The starting design is a 64-residue minibinder set against an HhH-GPD domain-containing protein from Thermoprotei. All structures are models, and every gain, loss or retention of binding is assessed by computation rather than by experiment.

Target sequence: MVAILEIIRRLEGSLSIGKGEFIAYDVARETGDPFKILVATILSQNTSEANAYRAYDELKSRIGLEVHSIYRASLSELEESIRKAGLWKSKARAIKELANLIIERFNGEPNGLLKLTVDELRDMLLSIPGIGVKTIDVLLVNIGYGVIPLDTHILRVSRRLGLTEARRYDDVQRDLHKLIPPKLRLKAHLLLIKLGRTYCKARKPLCSVCVLNDICPKIGVEKE

Starting binder sequence: MEDITEEQIEEYADYAEGSNGDIDFQKVEDEEIKDLIRLNKKIFSGVENLDEAVKALKEHYSKR

Backbone model:
């Protein structure tokens, strides 16, 4: 059994989390604005962090990131501003619908989202196509709730480390939550993704140079 | 006409995995996916059959 707290300790000592590496984390630290966090997260879907930052900056300069600015922009203008993120029609629609919701339900004040219970927030935001469980979990963890958003890096890394045998998002998250105290879940989220990006790659994982090499059971990893 | 390979799809998925989200690729317009391929030319080098590439990417992301 690999101890999760030892894993986190080693990752924290070996991997740094820098500005420009996690757009939702950066936006949360810089603004504290749940609308901007959600916009950044939507832009990051199925694209690189670099493309997400580029689209976020272009959107900011061409339209602005305030709810009213997005609300007033045409769908066409929004699409053009975020094209570099890819999937731009789907993402623009989600961002526009999010702005409309905040105008209609919170009088244009995005911090109204922070007054909802987690269940109310999920019910409300899940109604928007392109905003689902992962996108909402990214918001929640970045505003202080103890959840671990899952992506393909965390799914892969957690199985290889023997932290879970589950395959479904909810089941994997439940297993990780049993192991990781709420106060460490944001840190664990970022470090496990960084591990997957740096060493524990989908193809040809770099186990020989991984800081966890001597304690990892390497489940499902073929020997070189 | 060069078809997209499974290796290129897997390389892209690994490259963009931290940002994989809640977008349903089956509902995405083909032009959005063709643009995604163009935005990532280094990974999709040599891919010329864009219609087949769209189909393959949609199939890959529908399996999750």
């Amino acid at each position: 059994m690999v101890a999760i707290l030892e894993i986190i300790r080693r990752l924290e000592g070996s991997l740094s989390i820098g500005k420009g590496e996690f757009i939702a984390y950066d936006v949360a630290r810089e603004t504290g604005d749940p609308f901007k966090i959600l916009v950044a997260t939507i832009l990051s879907q199925n694209t690189s962090e670099a493309n997400a930052y580029r689209a976020y900056d272009e959107l900011k300069s061409r339209i602005g990131l305030e709810v009213h600015s997005i609300y007033r922009a045409s769908l066409s203008e929004l699409e053009e501003s975020i094209r570099k993120a890819g999937l731009w029609k789907s993402k623009a629609r989600a961002i526009k619908e999010l702005a409309n919701l905040i105008i209609e339900r919170f009088n244009g004040e995005p911090n109204g989202l922070l007054k909802l219970t987690v269940d109310e927030l999920r019910d409300m935001l899940l109604s928007i196509p392109g905003i689902g469980v992962k996108t909402i979990d990214v918001l929640l963890v970045n505003i202080g709730y103890g959840v671990i958003p899952l992506d393909t890096h965390i799914l892969r890394v957690s199985r290889r480390l023997g932290l879970t045998e589950a395959r479904r998002y909810d089941d994997v998250q439940r297993d990780l939550h049993k192991l990781i105290p709420p106060k460490l879940r944001l840190k664990a989220h970022l470090l496990l993704i960084k591990l997957g990006r740096t060493y524990c790659k989908a193809r040809k994982p770099l186990c020989s140079v991984c800081v966890l090499n001597d304690i990892c059971p390497k489940i499902g990893v073929e020997k070189e | 006409m060069e078809d997209i390979t499974e290796e290129q799809i897997e390389e892209y998925a690994d490259y963009a995995e931290g940002s994989n989200g809640d977008i349903d690729f089956q509902k995405v317009e083909d032009e959005e996916i063709k643009d995604l391929i163009r935005l990532n030319k280094k990974i999709f080098s040599g891919v010329e059959n864009l219609d087949e590439a769209v189909k393959a990417l949609k199939e890959h992301y529908s399996k999750r």

The binder meets the target with two helices and the loop between them. Helix 1 reaches target Asn46, Ser48, Arg156 and Arg203. The loop lies across target Gln45 to Thr47, Gly132 to Thr135, Thr152 and Leu87, and helix 2 rests against the target's Lys84 to Ser90 stretch. Each variant is compared with the template, the best design up to that point.

The first variant changes Glu17 to Asn in the binder loop, where the glutamate touches and hydrogen-bonds to target Thr152. This is predicted to improve binding, and the variant becomes the template. Asn17 hydrogen-bonds to the backbone of target Ser44 and Thr47 and to Glu49 and Arg197, while its own backbone pairs with Asn46 and Thr47. A short amide that both donates and accepts hydrogen bonds appears to suit this polar site, even though binder Glu10 loses its salt bridge to Arg203.

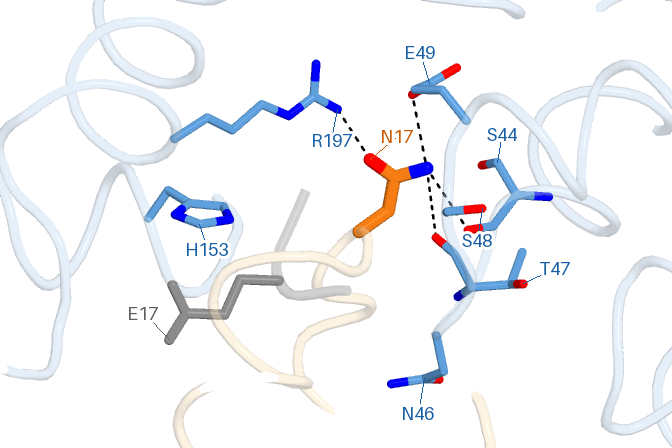
Glu17 to Asn near Ser44, Thr47, Glu49 and Arg197, with the old side chain in gray, the new one in orange and target residues in blue. These views use one predicted model apiece and draw its polar contacts as dashes; only those that persist from model to model count as bonds in the text.

Glu11 to Arg alters a helix 1 residue with no persistent target contact. The substitution is predicted to impair binding severely. Arg11 also stays clear of the target, while contacts shift elsewhere and binder Asp35 loses its salt bridge to target Arg83. Direct contacts do not explain the result, although added positive charge may be unfavorable near so basic a surface.

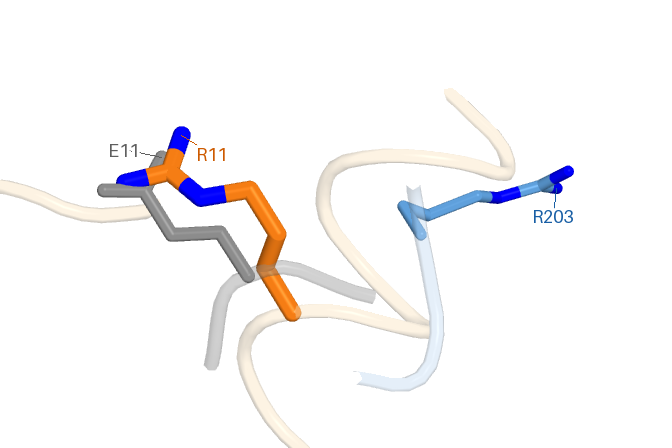
Glu11 to Arg, shown with target Arg203.

In helix 2, Asp35 forms a salt bridge with target Arg83 and a hydrogen bond with Trp88. Changing Asp35 to Glu is predicted to impair binding greatly. The variant cannot be placed reliably on the target, so the effect of the longer side chain cannot be traced to particular contacts.

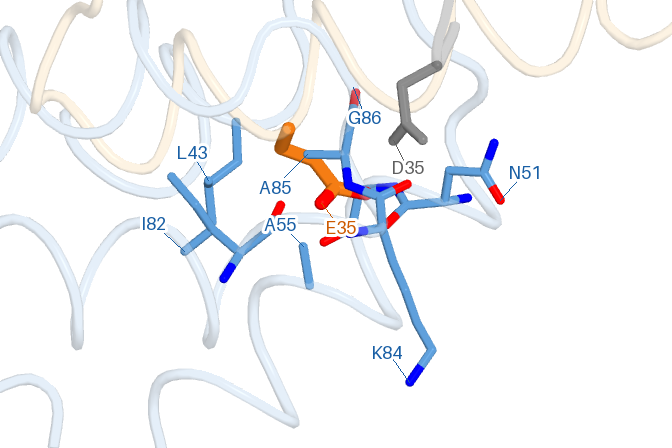
Asp35 to Glu, overlaid on the template's pose, with target residues including Ile82, Lys84, Ala85 and Gly86.

Another variant combines Glu7 to Thr, Asp35 to Glu and Leu39 to Asp. The original residues touch target Arg203, Arg83 and Trp88, and Lys84, respectively. Together the substitutions are predicted to improve binding, and all three enter the template. Thr7 only grazes Arg203, Glu35 pairs with Arg83 and leans on Trp88, and Asp39 has no lasting partner. No single substitution can be credited, but the contrast with Glu35 alone shows that its effect depends on the surrounding sequence.

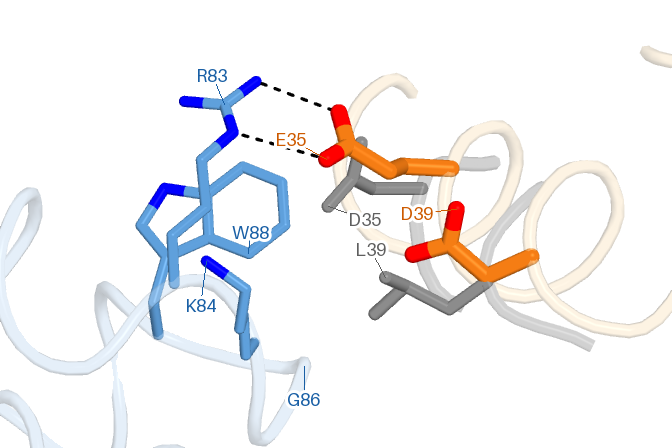
Asp35 to Glu and Leu39 to Asp, with target Arg83, Lys84 and Trp88.

Tyr15 to Trp enlarges a helix 1 ring that lies against target Ser48. Predicted binding is essentially unchanged, and the template keeps tyrosine. The indole covers the same serine, so its extra area seems to add little.

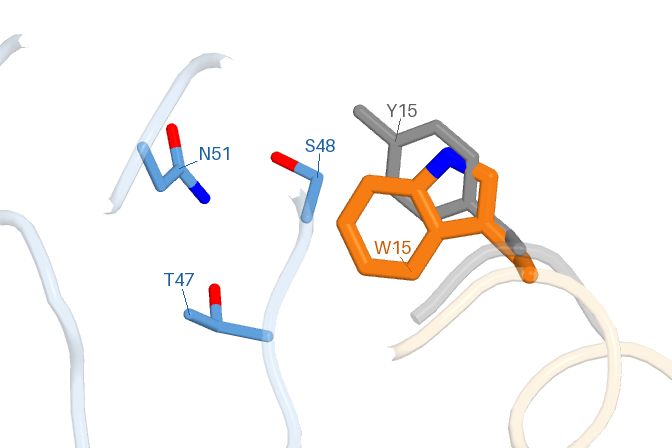
Tyr15 to Trp beside target Thr47, Ser48 and Asn51.

Asn17 to Gln lengthens the loop amide that bonds to target Ser44, Thr47, Glu49 and Arg197. This variant is predicted to impair binding. Gln17 keeps a bond to Arg197 and touches His153, but the other bonds are gone. Since glutamate and glutamine are equally long and both fare worse than asparagine, length probably matters here.

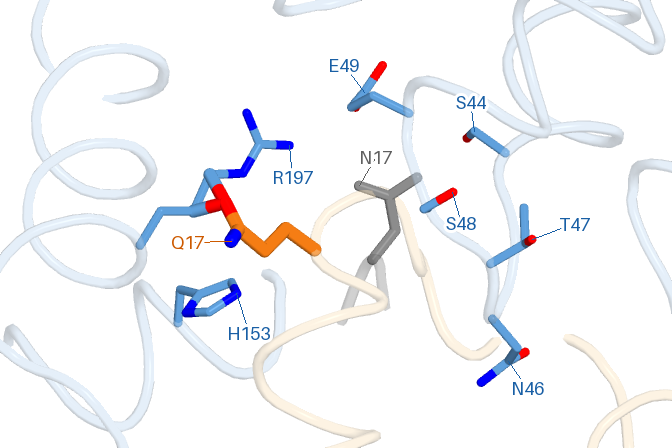
Asn17 to Gln among target Ser44, Thr47, Glu49, His153 and Arg197.

Glu32, in helix 2, nestles against target Leu87, Trp88 and Lys89 and accepts hydrogen bonds from the backbone of the latter two. Changing Glu32 to Val is predicted to impair binding. Valine touches the same residues but cannot make those bonds, which suggests that the carboxylate supplies something that shape alone does not.

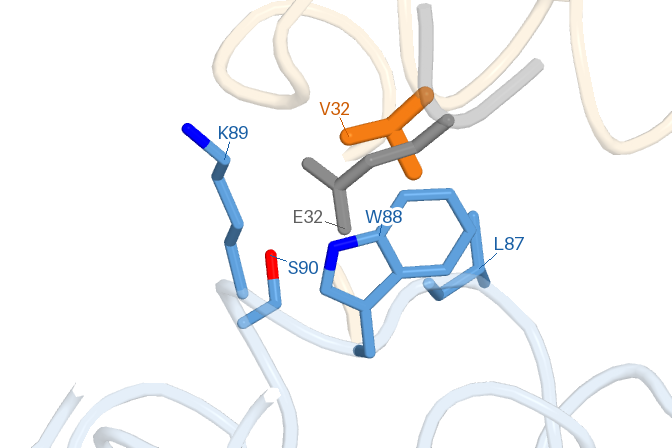
Glu32 to Val against target Leu87, Trp88 and Lys89.

Phe25 to Ala removes a loop ring that contacts target Asn46 and Leu87. It is predicted to impair binding sharply. Ala25 holds neither residue, and the likely cost is the loss of nonpolar surface buried against the leucine.

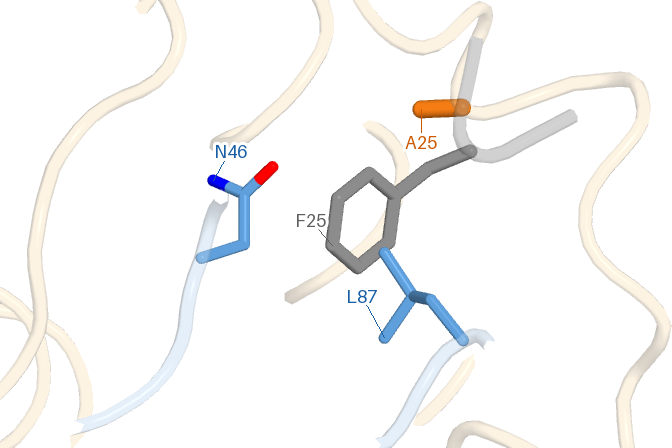
Phe25 to Ala, with target Asn46 and Leu87.

Phe25 to Ile replaces the same ring with a branched aliphatic group. The substitution is predicted to impair binding, though less than alanine. Ile25 retains Leu87 but not Asn46, and binder Ala16 also loses Asn46. The series suggests that a hydrophobic group helps and that the ring's reach is needed to span both target residues.

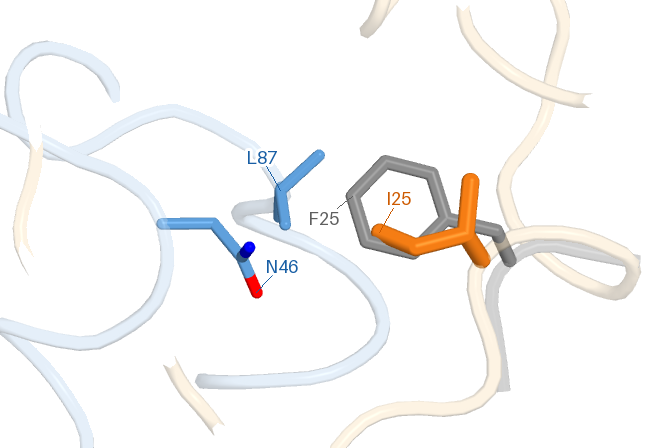
Phe25 to Ile, with target Asn46 and Leu87.

Glu29 to Arg reverses the charge of a loop residue lying along target Lys89. The variant is predicted to impair binding heavily. Arg29 still touches the lysine, bringing like charges together, and repulsion is the probable cause.

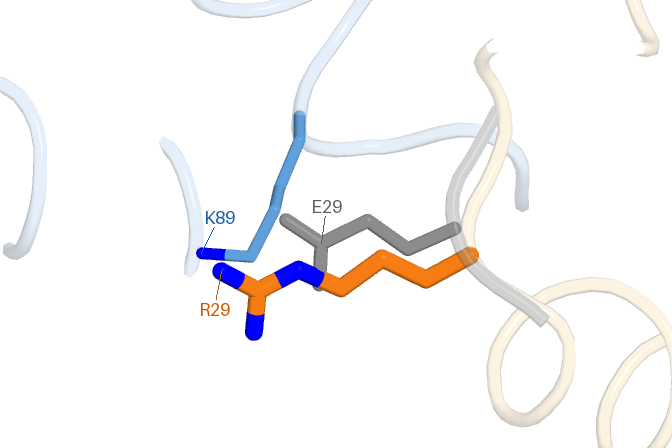
Glu29 to Arg next to target Lys89.

Ile33, in helix 2, makes only glancing contact with target Leu87. Changing Ile33 to Ser is predicted to impair binding drastically, and no dependable binding pose emerges. So small a contact hardly accounts for this; the isoleucine may instead support the binder's own fold.

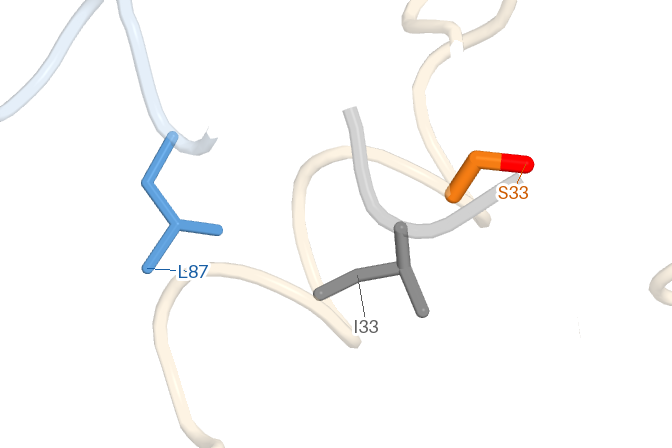
Ile33 to Ser, overlaid on the template's pose, with target Leu87.

Tyr15 to Phe removes the hydroxyl from the ring resting on target Ser48. Binding is predicted to stay about the same, and the template is retained. Phe15 keeps that contact, so this position appears indifferent to which aromatic ring it carries.

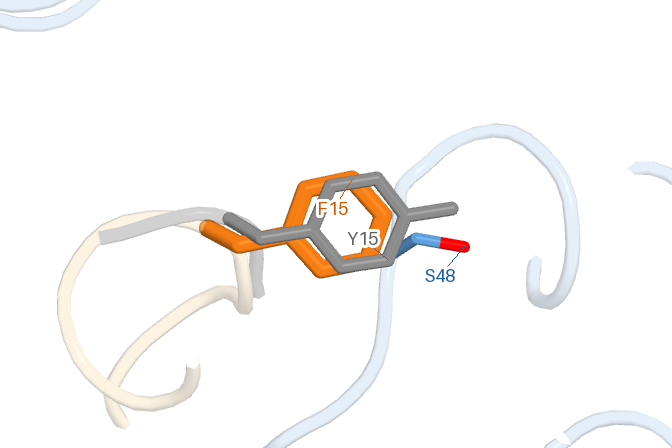
Tyr15 to Phe beside target Ser48.

Glu32 to Lys puts an amine in place of the carboxylate that bonds to the backbone of target Trp88 and Lys89. This is predicted to impair binding profoundly, leaving the binder's placement uncertain. Lysine cannot accept hydrogen bonds from backbone amides, and it would probably be repelled by target Lys89.

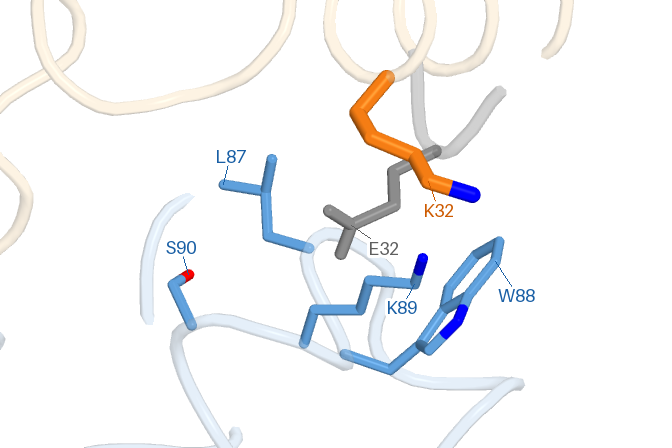
Glu32 to Lys, with target Leu87 to Ser90.

Val28 to Tyr enlarges a loop residue that sits against target Leu87. The substitution is predicted to impair binding by a wide margin. Tyr28 touches Leu87 and Ser90 and gains a hydrogen bond to Asn46, but binder Ile23 and Phe25 both lose Leu87. The bulky ring seems to crowd out its neighbors, costing more than the new bond returns.

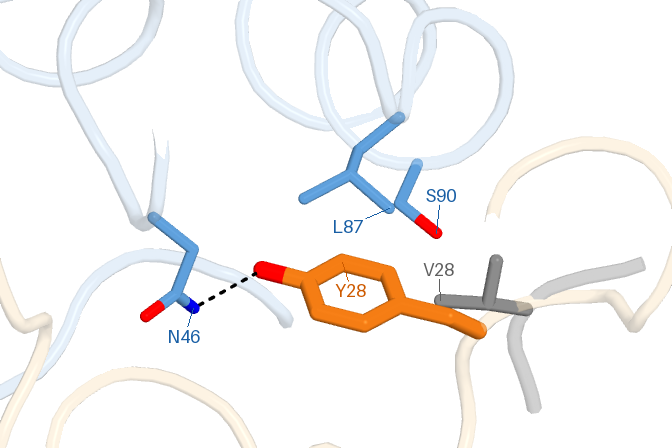
Val28 to Tyr among target Asn46, Leu87 and Ser90.

Val28 to Ala trims the same Leu87-facing side chain. It too is predicted to impair binding greatly. Ala28 loses the leucine and merely brushes target Ser90. With both larger and smaller residues disfavored, the space appears closely matched to valine.

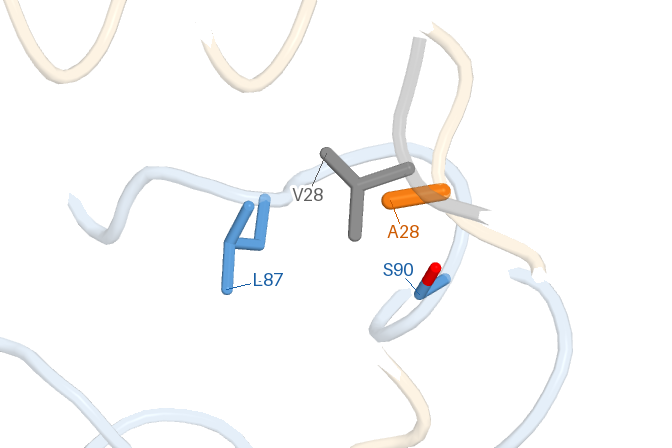
Val28 to Ala, with target Leu87 and Ser90.

Glu32 to Tyr sets an aromatic ring where the glutamate engages target Leu87 to Lys89. The variant is predicted to impair binding severely and yields no trustworthy complex. Like valine and lysine, tyrosine lacks the carboxylate, and its bulk may be a further obstacle.

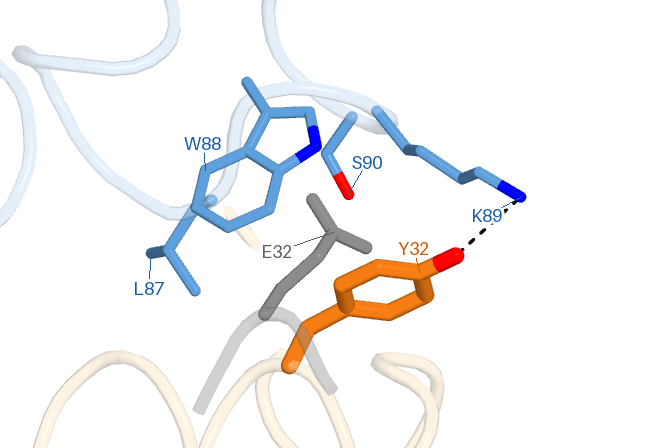
Glu32 to Tyr, with target Leu87 to Ser90.

Gly18 to Ser adds a side chain to a loop residue whose backbone hydrogen-bonds to target Lys134. This is predicted to improve binding, and Ser18 joins the template. It preserves that bond while also touching target Thr152 and bonding to its backbone. The small hydroxyl probably engages a site left open by glycine, outweighing lost contacts with target Glu49, Ala202 and Arg203.

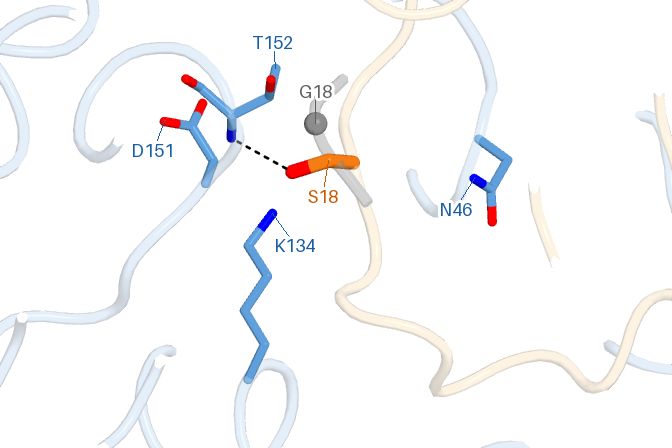
Gly18 to Ser, with target Lys134, Asp151 and Thr152.

Tyr12 to Phe, Asp14 to Glu and Ala16 to Tyr are made together. Tyr12 bonds to the backbone of target Asn46, Asp14 contacts His153, Arg156 and Ala202, and Ala16 lies against Asn46 and Thr47. The combination is predicted to impair binding strongly. Phe12 loses its bond, Glu14 keeps Arg156 and Ala202 but not His153, and Tyr16 trades Asn46 for Ser48. Binder Asn17 and Ser18 also lose backbone bonds to the target, suggesting a displaced loop, although the responsible substitution cannot be identified.

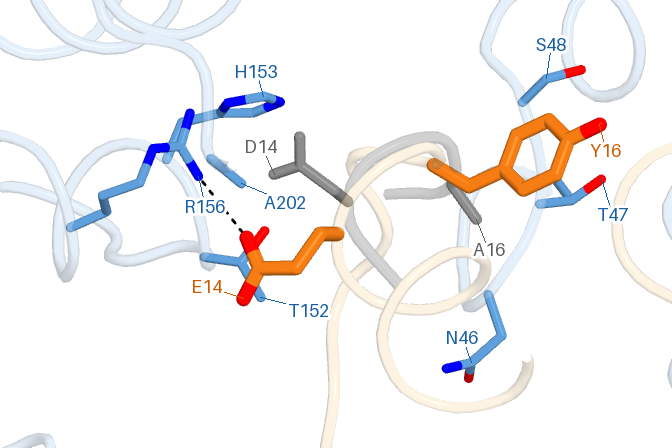
Asp14 to Glu and Ala16 to Tyr, with target Asn46, Thr47, Ser48, His153 and Arg156.

The best design carries Glu7 to Thr, Glu17 to Asn, Gly18 to Ser, Asp35 to Glu and Leu39 to Asp. Its interface is modeled with confidence, and it is predicted to bind far better than the starting design.

Final binder sequence: MEDITETQIEEYADYANSSNGDIDFQKVEDEEIKELIRDNKKIFSGVENLDEAVKALKEHYSKR

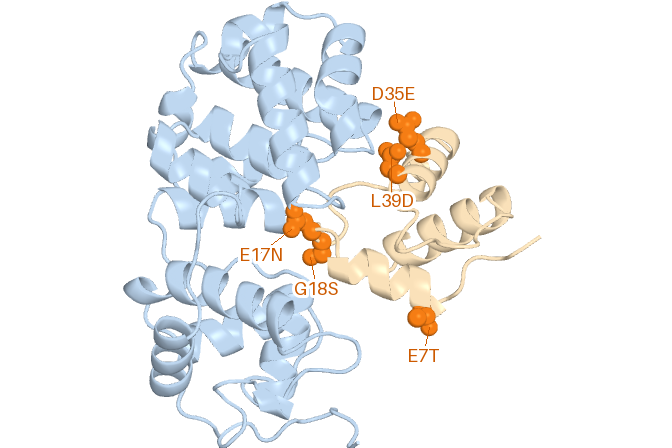
The final complex, with the target in pale blue, the binder in pale orange and side chains that differ from the start as orange spheres.

The predictions favor a binder that combines short polar side chains, a fitted hydrophobic cluster and well-placed acids. Asn17 engages the target's Ser44 to Glu49 segment and Arg197, while Ser18 reaches Thr152. Around target Leu87, beside binder Ile23, the preferred residues are an aromatic Phe25 and a medium-sized Val28, with Ile33 retained nearby. Glu32 supplies a carboxylate to the backbone of target Trp88 and Lys89. Binder Asp14 and Glu35 pair with target Arg156 and Arg83, although Glu35 is favored only alongside Thr7 and Asp39. Position 15 accepts any of the aromatic rings tried.

The predictions disfavor positive charge at binder positions 11, 29 and 32, loss of the carboxylate at 32, a longer side chain at 17, smaller residues at 25 or 33, and either shrinking or enlarging Val28.